The helical site on this target, a saposin B-type domain-containing protein from Tigriopus californicus, sets greasy side chains beside carboxylates and amides. The chemical problem for a nanobody is to cover the greasy ones without stranding the polar ones away from water. All structures and outcomes here are computed, and none has been measured.

Target: MKTSAVFLLALVASTMAVPHHSNMKALSQARIDVFCDICQVLIQDLDDFITDDTTEGDILGFLENICVPLGLIGLEDICRSFIEEYGPDIIDQLVNENLSPSLLCGPQGLGICDA

Starting nanobody: QVQLQESGGGLVQAGGSLRLSCAASGSTFNPFLMGWYRQAPGKQRELVAAILSTGTTYYANSVKGRFTISRDNAANTVYLQMNSLKPEDTAVYYCNVWQLRRSGSFDQYWGQGTQVTVSS

Here is the predicted structure of the unmutated complex.
Amino acid sequence: MKTSAVFLLALVASTMAVPHHSNMKALSQARIDVFCDICQVLIQDLDDFITDDTTEGDILGFLENICVPLGLIGLEDICRSFIEEYGPDIIDQLVNENLSPSLLCGPQGLGICDA
Amino acid sequence: QVQLQESGGGLVQAGGSLRLSCAASGSTFNPFLMGWYRQAPGKQRELVAAILSTGTTYYANSVKGRFTISRDNAANTVYLQMNSLKPEDTAVYYCNVWQLRRSGSFDQYWGQGTQVTVSS
Repeated sequence: MKTSAVFLLALVASTMAVPHHSNMKALSQARIDVFCDICQVLIQDLDDFITDDTTEGDILGFLENICVPLGLIGLEDICRSFIEEYGPDIIDQLVNENLSPSLLCGPQGLGICDA
Repeated sequence: QVQLQESGGGLVQAGGSLRLSCAASGSTFNPFLMGWYRQAPGKQRELVAAILSTGTTYYANSVKGRFTISRDNAANTVYLQMNSLKPEDTAVYYCNVWQLRRSGSFDQYWGQGTQVTVSS
């Protein structure tokens, strides 16, 4: 499901044991929500792309290219951060674990979306 | 290959509305990203609105709350509903589609554009 980024907040570092760590948590949650959105976009088209003949190299090529069209809507940098952080896990889940692309973003895969 | 045909442009008074349509035709249509761009005379082409394969939408700040992008997958068509139009919205509006190729790369397609003119 779609998750909206609700905050444009400056990062504020707080190292104290604070029962209300809302600023740090809000930034983390907004980042995760954007990553979930990007992941859901990825699996929508990846599921159509992957066949019995698809290789690890084909998936790597797709991951290297997917961020280019997102640059037109200002998401290239966050998309590349997502691929850099999760790319190895994406390859592992799809190639080594044979996870269905439809499950990639949820708890059985990367765990960045609730379902 | 994919061909894009825009329609719905025209002359309208400020405060009015227009609905742009972009119909896609071709042998295969599997859009990853669809969007509307505009270019006013002497200016660079700029993003107006985009919609992803998931249905997630993105808007330029100058049009938020006034424009709505949507798509009809059965008709292979993307729409831009433009309300509360301003003279600053005067431009040629272009449809843009990114489509996944069988090789895993993306192809980009542009329409010919449709003129929108908003008089004061």

Numbering runs sequentially along each chain, not by an antibody scheme. Edited residues are always the nanobody's, and each design is compared with the template, the best design so far.

Arg102Val + Ser103Phe, in CDR3, is predicted to leave binding about the same. Ser103 only grazes target Phe49, whereas phenylalanine packs against it and its neighbours, and position 102 stays peripheral. The loss of CDR1 and CDR2 contacts with target Asp45 may offset this burial.

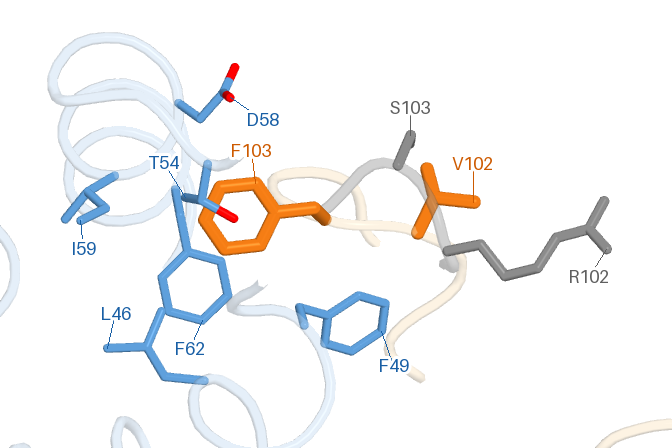
Arg102Val + Ser103Phe near target Leu46, Phe49, Ile59 and Phe62, with old side chains gray, new ones orange and target residues blue. Throughout, dashed lines are the polar contacts of just the one model drawn; a bond that most other predictions lack is treated as absent in the text.

Phe32Trp + Leu33Pro + Gly55Thr + Phe106Ile, spanning all three CDRs, is predicted to weaken binding. No reliable pose emerges. The template's Phe32, Leu33 and Phe106 all meet target Pro69, so reshaping them together may spoil the fit.

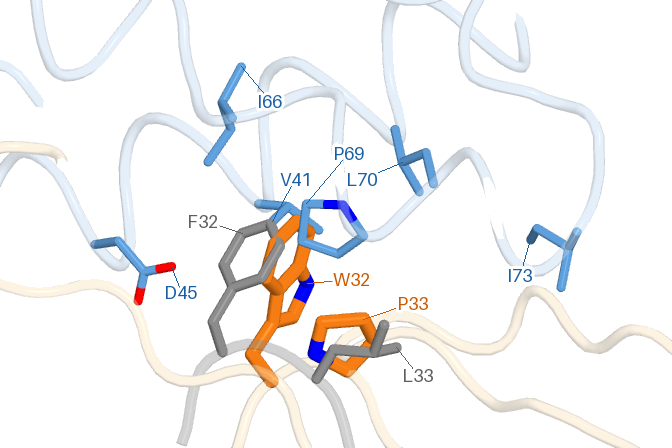
Phe32Trp + Leu33Pro by target Val41, Ile66, Pro69 and Leu70.

Weaker binding is also predicted for Ser53Met + Asn96Arg + Leu100Gln + Phe106Tyr, in CDR2 and CDR3. The placement is uncertain, but the edits remove the hydroxyl that bonds to target Asp45 and add polarity where Leu100 covers target Phe49 and Phe62.

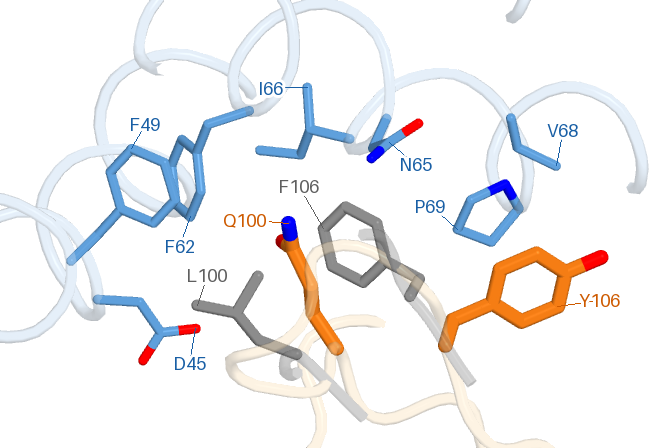
Leu100Gln + Phe106Tyr by target Phe49, Phe62, Asn65 and Ile66.

Thr56Leu + Leu100Arg is predicted to strengthen binding and becomes the template. In CDR3, arginine keeps leucine's packing on target Asp45 and Phe62 and adds a salt bridge to Asp45; its long stem and charged tip seem suited to an acid beside a ring. In CDR2, Leu56 newly reaches target Asp37, so either edit could contribute.

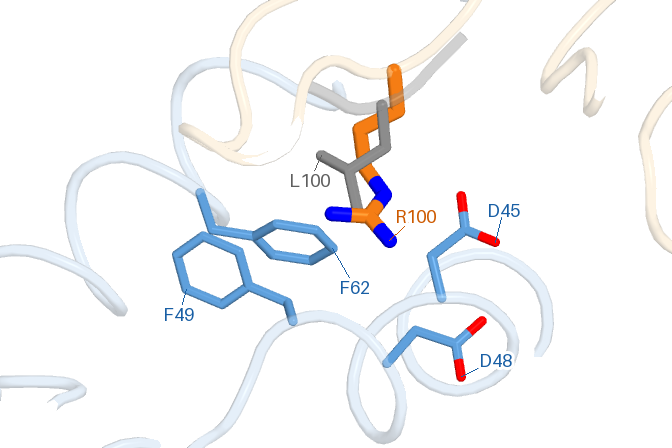
Leu100Arg among target Asp45, Asp48, Phe49 and Phe62.

Phe32Tyr + Tyr58Arg + Arg100Tyr + Gly104Pro, across the three loops, is predicted to weaken binding. Tyr32 bonds to the backbone of target Ile66 but leaves Leu70, while Tyr100 keeps its packing without the salt bridge. New packing by Arg58 and Pro104 apparently fails to compensate.

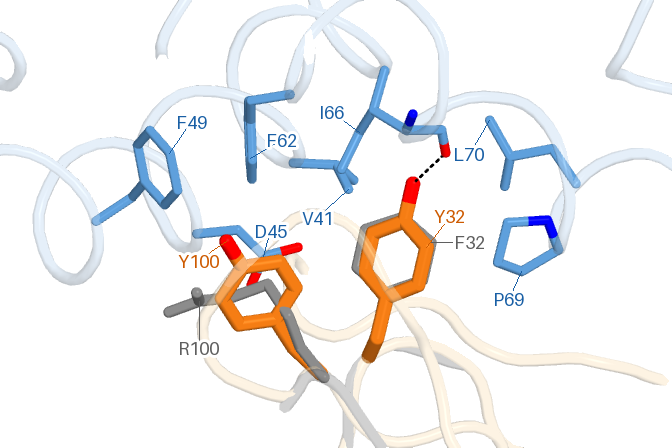
Phe32Tyr + Arg100Tyr by target Asp45, Phe62, Ile66 and Leu70.

Predicted binding hardly changes with Leu52Gly + Tyr58Arg + Arg100Ile. CDR2 gives up Leu52's packing on target Val41, Leu70 and Ile73, while Arg58 bonds to the backbone of target Gly71. Ile100 trades the salt bridge for packing on both target Phe49 and Phe62, which suggests the charge is replaceable in some settings.

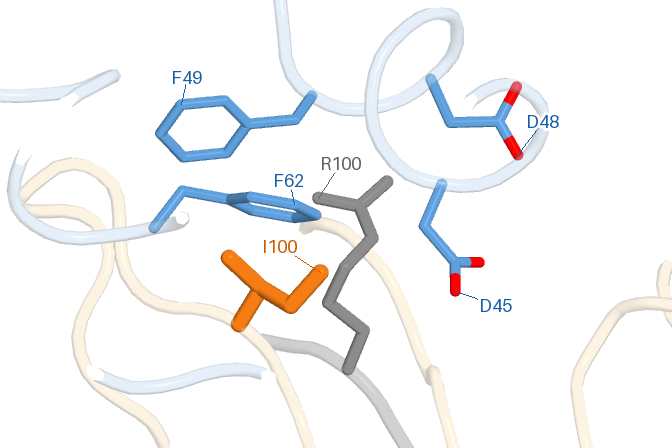
Arg100Ile by target Asp45, Phe49 and Phe62.

Asn30Arg + Pro31Val + Leu33Ile + Thr54Ser likewise leaves predicted binding about level. In CDR1, Arg30 gains a salt bridge to target Asp48 and Ile33 keeps leucine's contact with target Pro69. In CDR2, Ser54 loosens threonine's hold on target Val41 and Gln44, perhaps cancelling the gain.

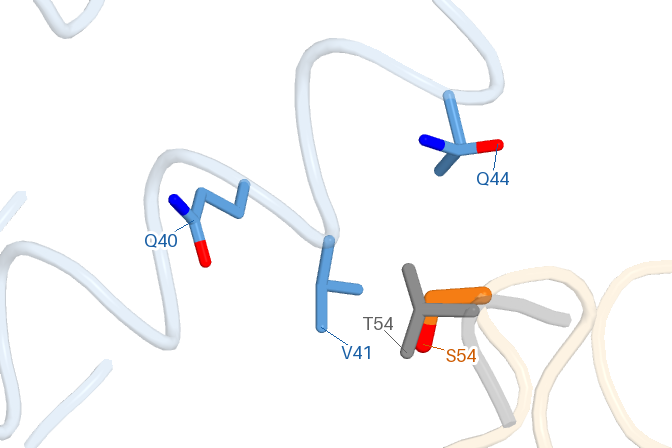
Thr54Ser beside target Gln40, Val41 and Gln44.

Leu33Pro + Ser53Ala + Arg102Tyr, one edit per loop, is predicted to weaken binding sharply. The model cannot place the nanobody with confidence. Alanine lacks the hydroxyl that bonds to target Gln44, and proline may distort CDR1 where it meets target Pro69.

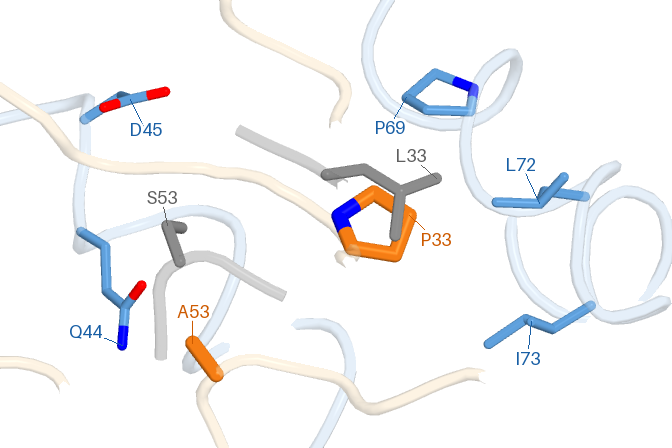
Leu33Pro + Ser53Ala by target Gln44, Pro69 and Leu72.

Arg100Tyr + Ser103Gly, within CDR3, is predicted to weaken binding. The pose is again unsettled. Ser103 has little contact to lose, so the missing salt bridge to target Asp45 is the likelier cause, although glycine could also loosen the loop.

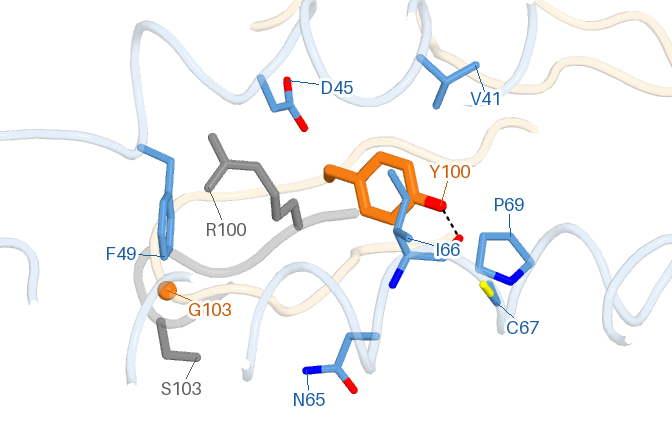
Arg100Tyr + Ser103Gly with target Asp45, Phe49 and Asn65.

With Asn30Arg + Ser103Asp + Ser105Asp, the prediction is stronger binding, and this becomes the template. Arg30, unlike asparagine, pairs with target Asp48; in CDR3, Asp105 settles against target Asn65 and Asp103 stays marginal. The same bridge brought no net gain earlier, and these contacts do not fully explain the result.

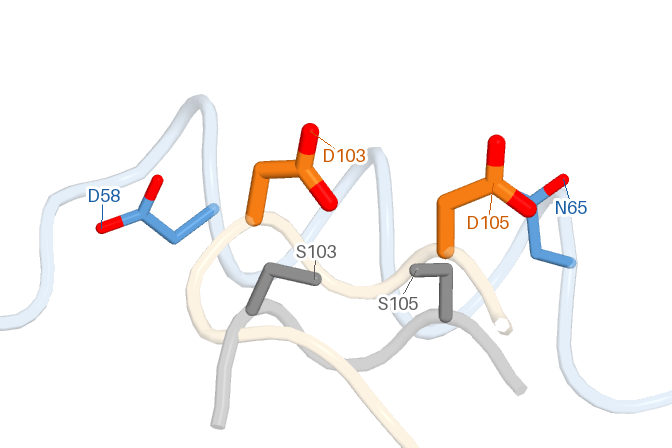
Ser103Asp + Ser105Asp near target Asp58 and Asn65.

Ser53Asp + Tyr58Asn + Arg101Tyr + Asp105Gln, in CDR2 and CDR3, is predicted to weaken binding. Asp53 bonds to target Gln44 and Asn58 still touches target Ile73, but the pose shifts. Gln105 leaves target Asn65, and the nanobody's Arg30 loses its bridge.

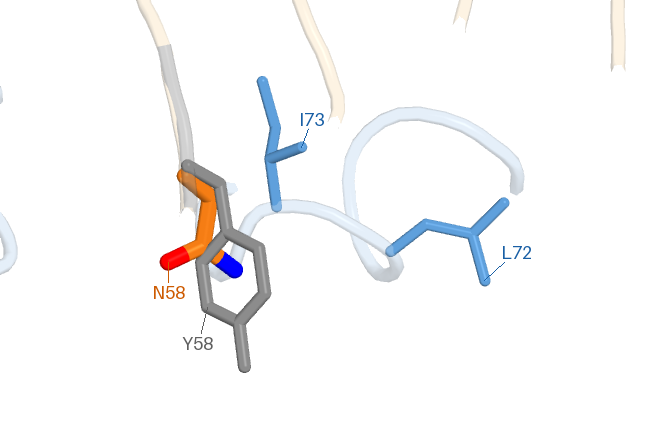
Tyr58Asn by target Leu72 and Ile73.

Binding is predicted to weaken with Tyr58Phe + Arg100Ser + Gly104Tyr + Asp105Ser. Phe58 adds target Leu75 and Tyr104 packs on target Phe49 and Phe62. Serine at 100, however, keeps only a hydrogen bond to target Asp45, seemingly too short to reach the rings, and Ser105 loses target Asn65.

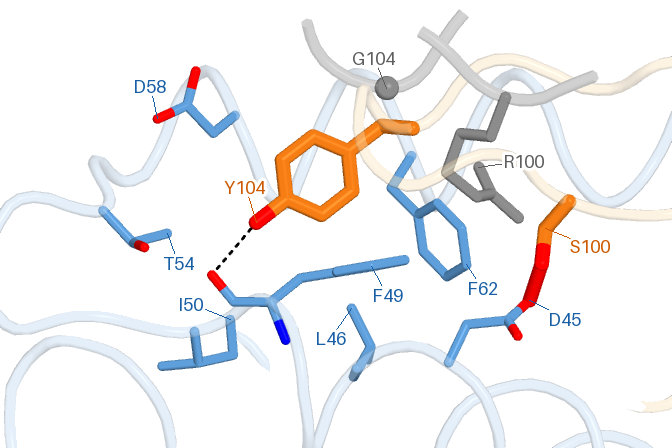
Arg100Ser + Gly104Tyr by target Asp45, Phe49 and Phe62.

Leu33Phe + Leu52Val + Arg100Asp + Gly104Leu is predicted to weaken binding greatly. Phe33 and Leu104 add packing, while Val52 recedes from target Leu70 and Ile73. The clearest suspect is Asp100, which replaces a salt bridge with a like charge beside target Asp45.

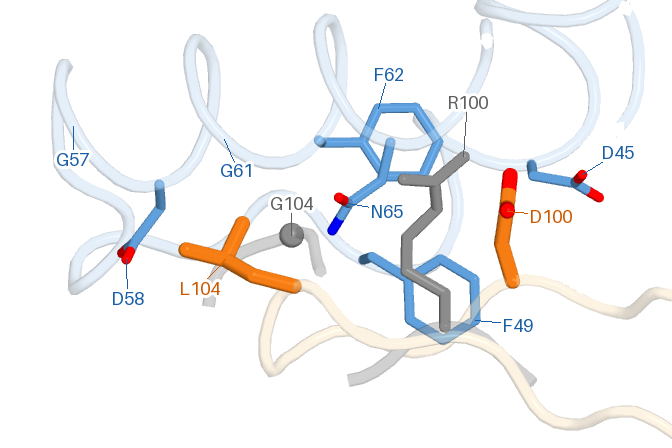
Arg100Asp + Gly104Leu by target Asp45, Asp58 and Phe62.

For Arg30Gly + Leu52Val + Gly104Arg, the model predicts weaker binding. Glycine forfeits the bridge to target Asp48, Val52 exchanges target Leu70 and Ile73 for Val41, and Arg104 finds no steady partner where glycine lay close to the surface.

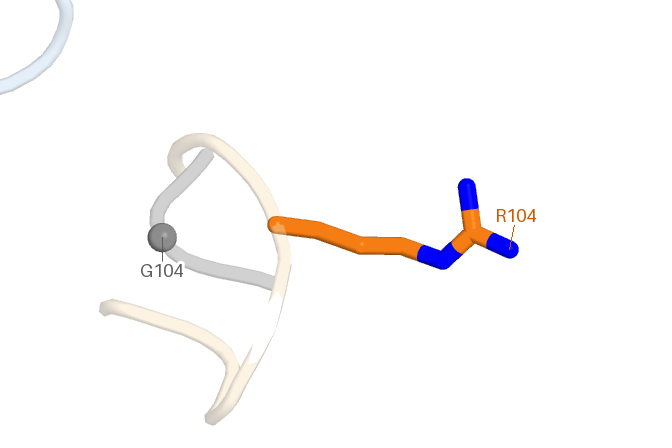
Gly104Arg, with no target residue near enough to draw.

Ser53His + Arg102Tyr + Asp103Thr makes little difference to predicted binding. Histidine improves on serine's glancing contact, packing on target Val41 and Gln44 and bonding to Asp45, while both CDR3 positions stay peripheral. The nanobody's Arg30 swaps its bridge for a hydrogen bond to target Gln44, possibly evening the balance.

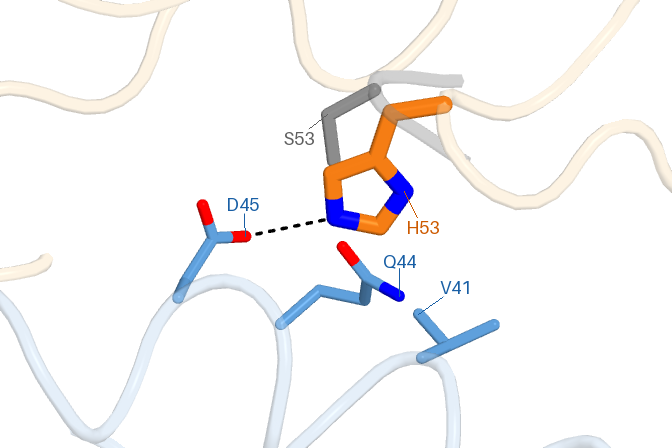
Ser53His among target Val41, Gln44 and Asp45.

Phe32Leu + Leu56Thr + Asp103Ser + Asp105Thr is predicted to weaken binding. Leu32 keeps target Val41, Ile66 and Pro69 but misses Asp45 and Leu70, suggesting it underfills the ring's place. The other edits alter little directly, though the Arg30 bridge to target Asp48 also goes.

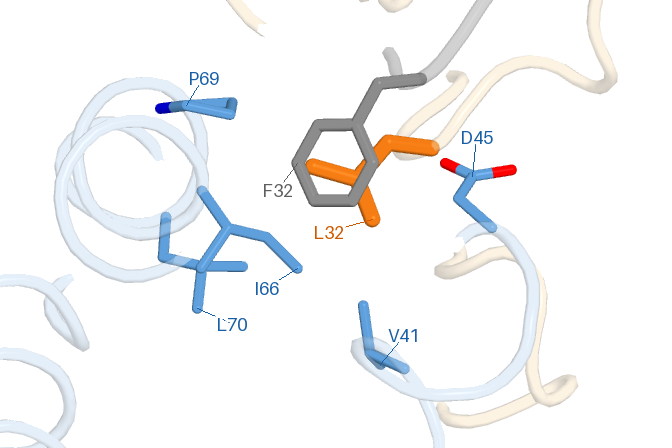
Phe32Leu by target Val41, Asp45, Ile66, Pro69 and Leu70.

Leu33Met + Ser53Asn + Gly55Ser + Arg101Asn is predicted to strengthen binding and is carried forward as the template. Flexible Met33 extends leucine's packing on target Pro69 and Leu72 to Ile73. Asn53 packs on target Val41 and Gln44 and bonds to the Val41 backbone. Ser55 and Asn101 make no steady contact, so the first two edits are the likelier contributors.

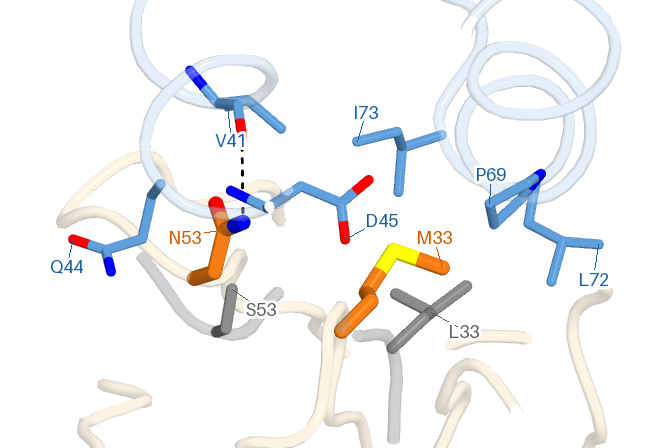
Leu33Met + Ser53Asn by target Val41, Gln44, Pro69, Leu72 and Ile73.

Arg100Ser + Phe106Tyr, in CDR3, is predicted to weaken binding severely. Arginine's salt bridge, ring packing and hydrogen bonds shrink to a faint touch on target Asp45. Tyr106 bonds to that acid and keeps target Asn65 and Pro69, but apparently cannot stand in for arginine.

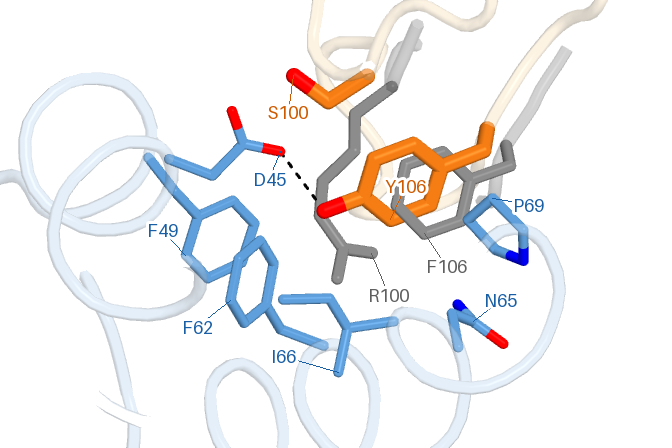
Arg100Ser + Phe106Tyr by target Asp45, Phe49, Phe62 and Asn65.

Much weaker binding is predicted for Phe29Gly + Phe32Asn, in CDR1. No dependable pose remains. The edits strip one ring from target Phe49 and another from the patch around target Ile66 and Leu70, probably removing too much hydrophobic cover.

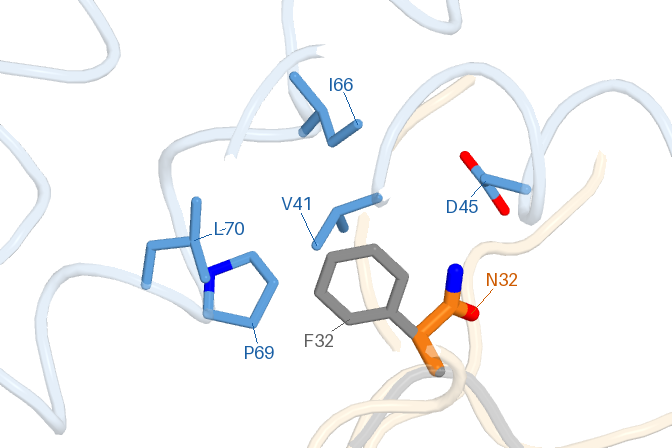
Phe32Asn, laid onto the template's pose, by target Val41, Ile66, Pro69 and Leu70.

The best design overall carries Asn30Arg + Leu33Met + Ser53Asn + Gly55Ser + Thr56Leu + Leu100Arg + Arg101Asn + Ser103Asp + Ser105Asp. It is predicted to bind far more strongly than the starting nanobody, with a confidently modelled interface.

Final nanobody: QVQLQESGGGLVQAGGSLRLSCAASGSTFRPFMMGWYRQAPGKQRELVAAILNTSLTYYANSVKGRFTISRDNAANTVYLQMNSLKPEDTAVYYCNVWQRNRDGDFDQYWGQGTQVTVSS

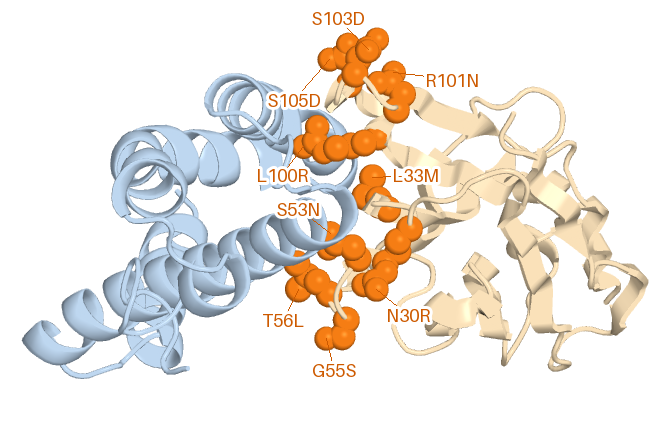
The final complex, with the target pale blue, the nanobody pale orange and side chains that differ from the start as orange spheres.

The predictions favor hydrophobic cover over target Val41, Ile66, Pro69, Leu70, Leu72 and Ile73. The nanobody supplies it with Phe32 at the centre, flexible Met33, Leu52, and aromatic Tyr58, Trp98 and Phe106, while Phe29 covers target Phe49. At position 100 they favor arginine, which pairs with target Asp45 while lying against Phe49 and Phe62, although isoleucine is tolerated in one combination. Along the polar edge they favor Asn53 by target Val41 and Gln44, and Arg30 by Gln44 and Asp48, where it ends up hydrogen bonding and packing without a salt bridge.

Because edits come in groups, the warnings are inferences. The predictions argue against an acid, serine or tyrosine at nanobody position 100, proline at 33, and replacing Phe32, Gly104 or Phe106. Extra packing at peripheral CDR3 positions does not by itself signal stronger predicted binding.